The starting design is a 124-residue nanobody that sits with its CDR2 and CDR3 loops against its target, a GAF domain-containing protein from Amycolatopsis. All structures and binding outcomes described here are predicted by computation, and none has been measured.

Target sequence: MELPEPTTTASPLLDDVTGALESLTAVLRQEDDFRILLRHVCLEVRRAIPGVAEASITLVRADEPHTASATAAVVSELDGDQYRLGDGPCLEAVRSGKIVRTSVTDAAERWPAFASGAMEAGFGSFLAAPLVADEEYTGAVNCYGRQDDGFEEIEAQLLELYTTAVEAVFRVYHRYVEARETADHLRTALTSRAVIDQAKGMLMAIRRIGADDAFAVLVEQSQRENVKLREIAERFVERVVSSGVV

Starting design: QVQLVESGGGSVQAGGSLRLSCAASGSLSGIQGMAWFRQAPGKGREGVAVILSDPYYADAVKGRFTISQDNAKNTLYLQMNSLKPEDTAMYYCAAGYFKINTRGNIPDDFVKYWGQGTQVTVSS

Numbering runs sequentially along each chain and follows no antibody scheme. CDR2 lies against target Arg95, Ser96 and Lys98. CDR3 reaches from the target loop at Gly97 across the strand carrying Val132 to the helix bearing Glu160, Glu167 and Arg171. Each step mutates the baseline, the best design so far.

The first step puts glutamate in place of binder Asp109, a CDR3 residue without a stable target contact. The modelled interface is essentially unchanged, and the baseline stays. The longer side chain only grazes target Arg171, probably too lightly to matter.

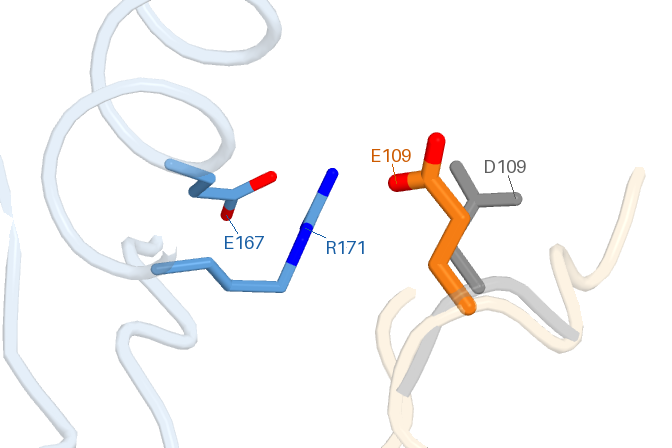
Glutamate in place of binder Asp109 near target Glu167 and Arg171, with the old side chain gray, the new one orange and target residues blue. The close-ups each come from a single predicted structure, whose polar contacts are dashed; the text follows the consensus of the predictions, so the two can differ.

Leucine is next tried in place of binder Phe98, which brushes target Val132. The prediction comes out level, so phenylalanine remains. Leucine makes the same marginal contact, and packing lost elsewhere, on target Gln157 and Ala133, has no evident cost.

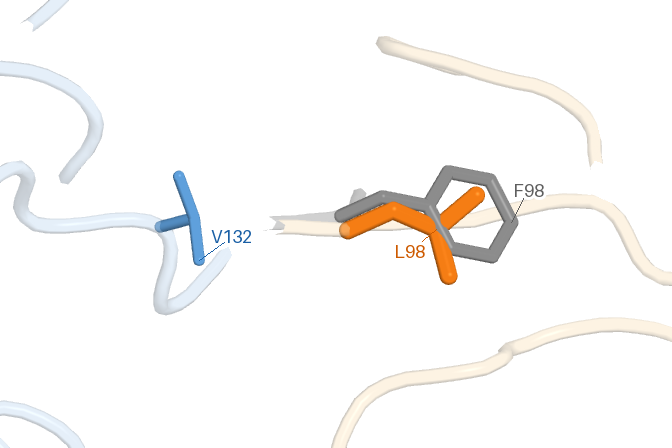
Leucine in place of binder Phe98, beside target Val132.

In CDR2, tyrosine goes in place of Leu52, which rests against target Ser96. The variant is a far poorer predicted binder and is dropped. It has no reliably modelled position on the target, perhaps because the larger ring does not fit here.

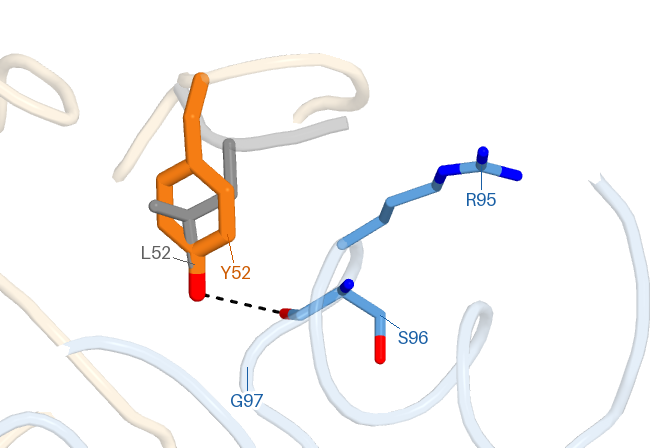
Tyrosine in place of binder Leu52, with target Arg95, Ser96 and Gly97.

Threonine is then put in place of binder Lys99, which lies along target Gly97, Pro130 and Val132 and forms a salt bridge with Glu167. The modelled interface deteriorates sharply, and lysine is kept. No dependable complex emerges, but a short, neutral side chain presumably cannot supply lysine's reach or charge.

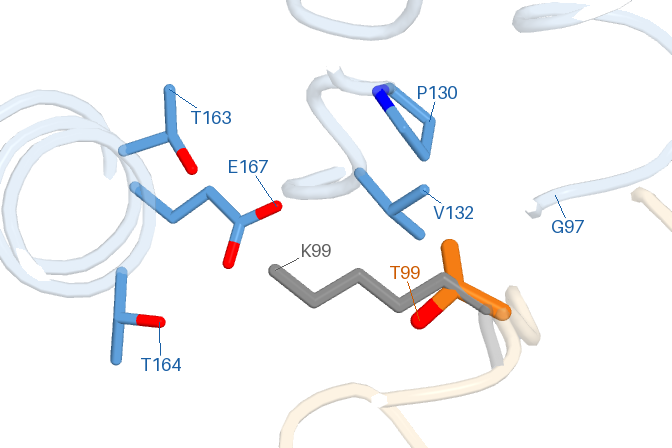
Threonine in place of binder Lys99, overlaid on the baseline pose, with target Gly97, Pro130, Val132 and Glu167.

The next step combines phenylalanine in place of binder Ser53 with lysine in place of Phe110. The serine hydrogen-bonds to the backbone of target Arg95, while Phe110 covers target Val132, Ala133, Glu167 and Arg171. By the score the pair is about equal to the baseline, which stands. Phe53 keeps the bond between backbones, and Lys110 gains a salt bridge to target Glu167 but approaches the like-charged Arg171, so attraction and repulsion may cancel.

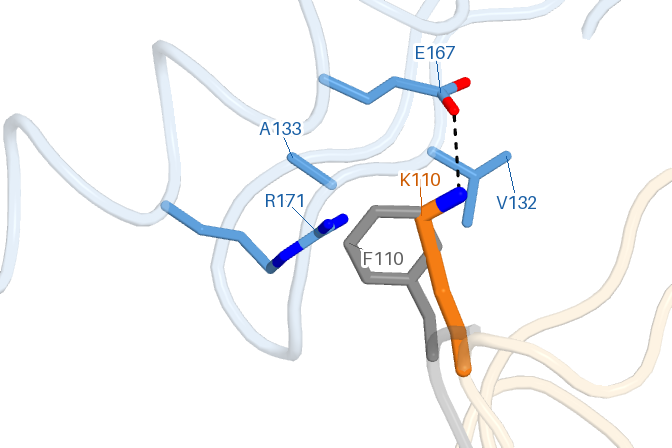
Lysine in place of binder Phe110, with target Val132, Ala133, Glu167 and Arg171.

Asparagine in place of binder Phe110 follows, removing the ring from that same patch. The modelled interaction gets stronger, and this variant becomes the baseline. Asn110 hydrogen-bonds to target Arg171 and to the backbone of Val132. A small, neutral amide plausibly suits this partly charged surface because it satisfies polar groups without adding repulsion.

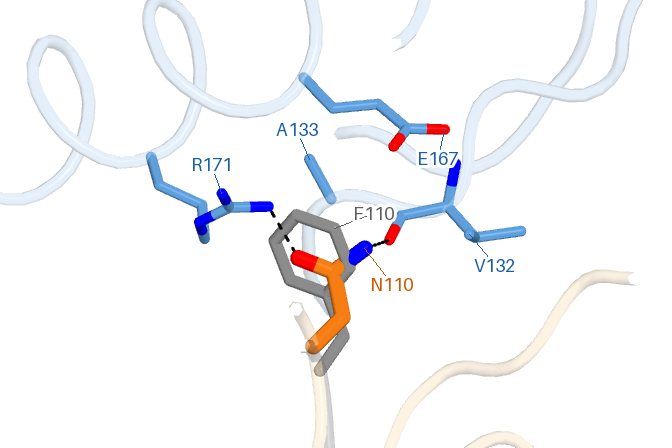
Asparagine in place of binder Phe110, with target Val132, Ala133, Glu167 and Arg171.

Lysine in place of binder Tyr97 is then paired with leucine in place of the hydrogen-bonding Asn110. The tyrosine lies over target Val132, Asp134 and Glu135 and bonds to the Glu135 backbone. This variant comes out far behind in the prediction and is discarded. Lys97 bonds to the target backbone at Asp134, Glu135 and Tyr137, whereas Leu110 merely leans on Val132, and binder Tyr56 loses its packing on target Lys98. The loss of the asparagine's bonds may contribute, though neither mutation is isolated.

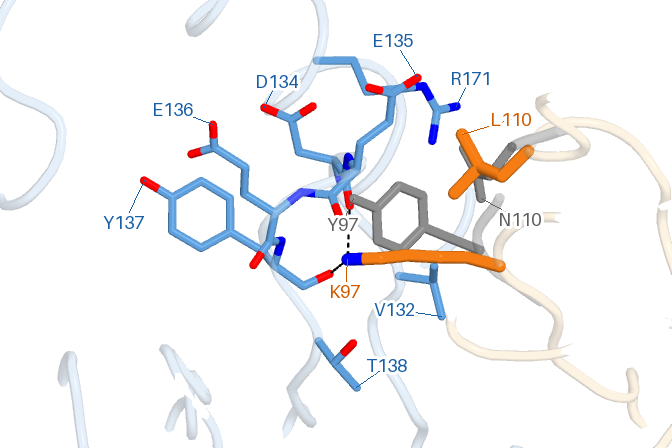
Lysine in place of binder Tyr97 and leucine in place of Asn110, with target Val132, Asp134, Glu135, Tyr137 and Arg171.

Another pair puts phenylalanine in place of binder Tyr56, which rests on target Lys98, and aspartate in place of binder Phe98, which skims target Val132. The result is far inferior by the score, and neither is retained. With the binding geometry uncertain, the lost hydroxyl and the added charge both remain possible causes.

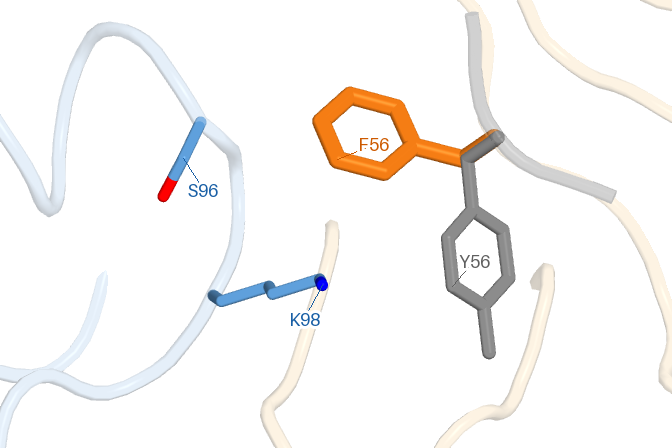
Phenylalanine in place of binder Tyr56, overlaid on the baseline pose, with target Ser96 and Lys98.

Arginine in place of binder Tyr97 comes next, with aspartate in place of Thr102. The tyrosine covers the target's Val132 strand, and the threonine hydrogen-bonds to target Glu160 through both backbone and side chain. The modelled interaction gets much weaker, leaving the baseline as it is. No trustworthy arrangement is found. An aspartate could repel Glu160, but its effect cannot be separated from the arginine's.

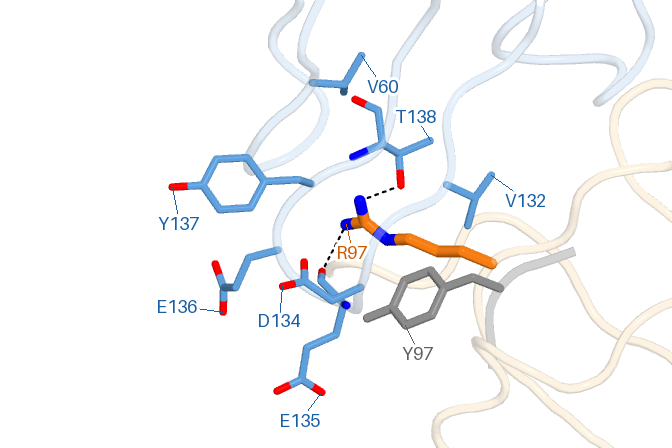
Arginine in place of binder Tyr97, with target Val132, Asp134, Glu135 and Tyr137.

Serine in place of Gly30, in CDR1, is combined with glycine in place of binder Asp109. The old residues only graze target Glu135 and Thr164, respectively. The prediction hardly moves, and the baseline holds. Both new residues stay peripheral, and a new salt bridge from binder Lys112 to target Glu135 brings no clear net gain.

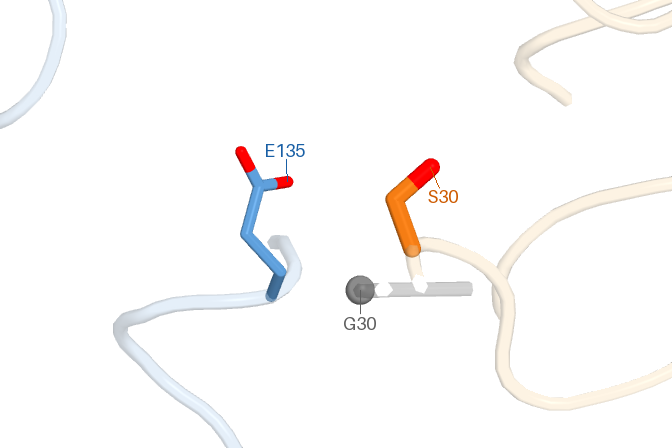
Serine in place of binder Gly30, near target Glu135.

The following step sets alanine in place of binder Ser53, the partner of target Arg95, and asparagine in place of binder Asp109, near target Thr164. The variant is a comparable predicted binder and is not adopted. Asn109 makes only glancing contacts. Ala53 preserves the backbone bond and packing with Arg95, suggesting that the serine hydroxyl is dispensable.

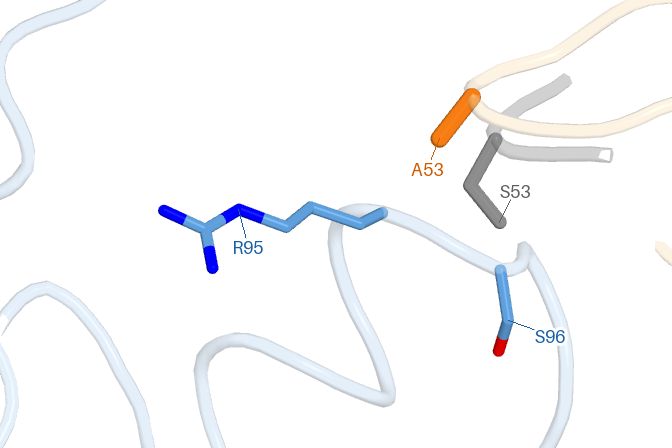
Alanine in place of binder Ser53, with target Arg95 and Ser96.

Proline is tried in place of binder Ile100, which lies against target Lys98 and shares a backbone hydrogen bond with target Gly97. The modelled interface deteriorates severely, so isoleucine stays. The complex cannot be placed with confidence. Proline lacks an amide hydrogen and restricts the backbone, and either property could disrupt that pairing.

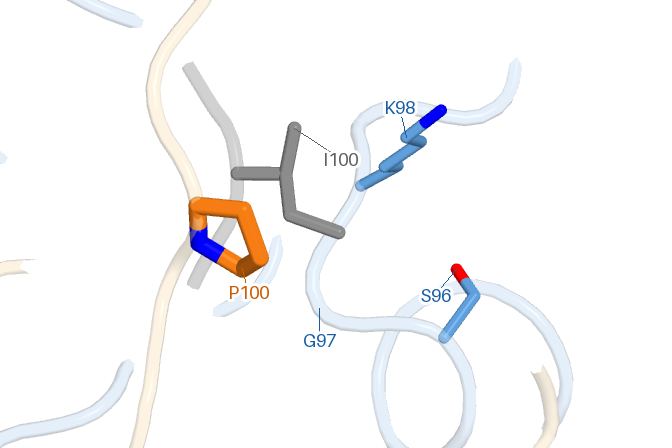
Proline in place of binder Ile100, with target Ser96, Gly97 and Lys98.

Phenylalanine then goes in place of binder Lys99, which in this baseline bonds to target Thr164 as well as Glu167. The variant falls far behind in the prediction and is set aside. Its contacts cannot be read reliably, but together with the threonine result it suggests that the site needs a long, positive side chain.

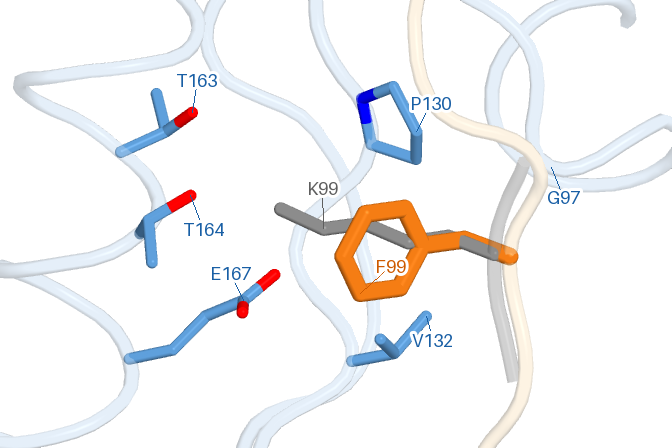
Phenylalanine in place of binder Lys99, overlaid on the baseline pose, with target Pro130, Val132, Thr164 and Glu167.

Glutamine in place of binder Tyr56 exchanges the ring lying on target Lys98 for an amide. The modelled interaction gets weaker, and tyrosine is retained. Gln56 hydrogen-bonds to that lysine, which apparently does not repay the lost packing.

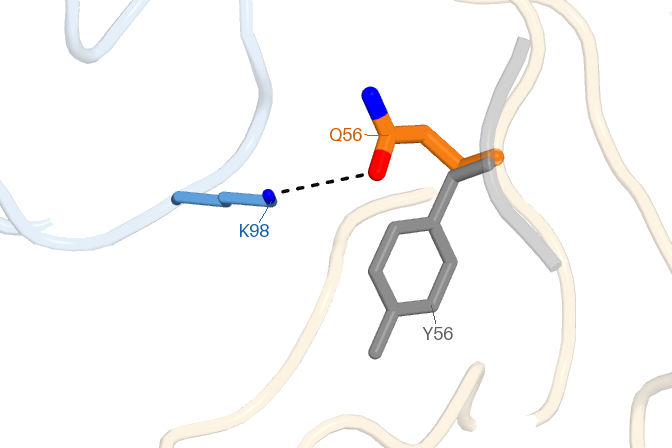
Glutamine in place of binder Tyr56, beside target Lys98.

Asparagine is put in place of binder Tyr97, removing the ring from target Val132, Asp134 and Glu135. This is a much poorer predicted binder, and the baseline is unchanged. No well-defined complex results, so there are no new contacts to explain the loss.

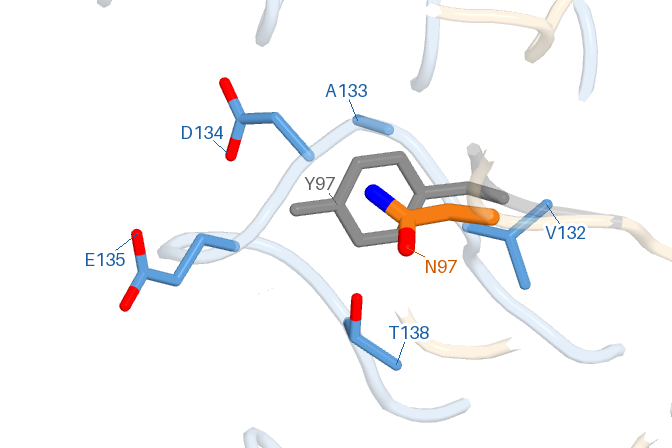
Asparagine in place of binder Tyr97, overlaid on the baseline pose, with target Val132, Asp134 and Glu135.

Proline in place of binder Gly30, which brushes target Glu135, is paired with glycine in place of binder Tyr97, which covers the adjoining target strand. The modelled interface improves, and both mutations are carried forward. Pro30 has no lasting contact and binder Gly97 only skims target Val132, but binder Ile31 now settles against target Glu135 and Glu136. Binder Asn110 trades its hydrogen bond to Val132 for packing. Removing the ring may let a stiffer CDR1 approach, although neither mutation can be credited alone.

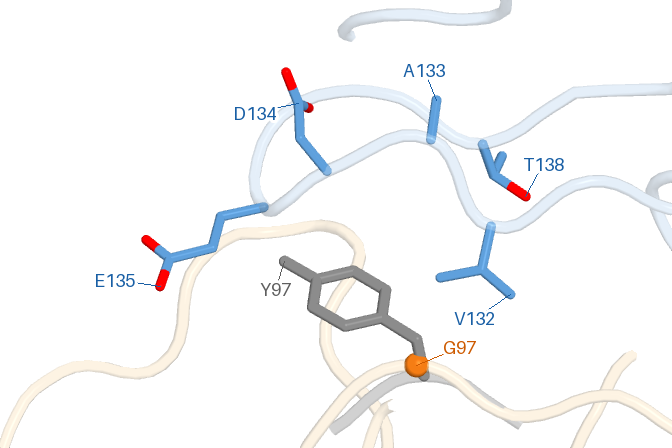
Glycine in place of binder Tyr97, with target Val132, Asp134 and Glu135.

The best design overall thus carries Pro30, Gly97 and Asn110, and it comes out ahead of the start in the prediction, with a confidently modelled interface.

Final design: QVQLVESGGGSVQAGGSLRLSCAASGSLSPIQGMAWFRQAPGKGREGVAVILSDPYYADAVKGRFTISQDNAKNTLYLQMNSLKPEDTAMYYCAAGGFKINTRGNIPDDNVKYWGQGTQVTVSS

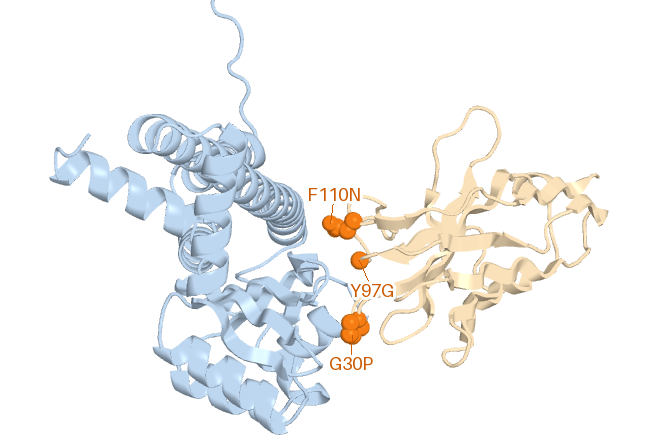
The whole final complex, with the target pale blue, the binder pale orange and side chains that differ from the start as orange spheres.

The predictions favor a binder anchored through CDR3. They call for a long, positive side chain at position 99 facing target Glu167, a backbone at 100 free to pair with target Gly97, and a small, neutral amide at 110 bonding to target Glu167 and Arg171. Binder Thr102 supplies hydrogen bonds to target Glu160, though it is never varied alone. In CDR2, leucine is preferred at 52 against target Ser96 and tyrosine at 56 against target Lys98, while position 53 seems to work through its backbone. Around target Glu135, the favored arrangement has binder Pro30 and Gly97 together, with Ser29 hydrogen-bonding, Ile31 packing and Lys112 forming a salt bridge.

Binder position 109 appears tolerant. The mutations to avoid, by these predictions, are tyrosine at 52, glutamine at 56, asparagine at 97, threonine or phenylalanine at 99 and proline at 100. Positive residues at 97, aspartate at 98 or 102, phenylalanine at 56 and leucine at 110 also warrant caution, although each is seen only alongside another mutation.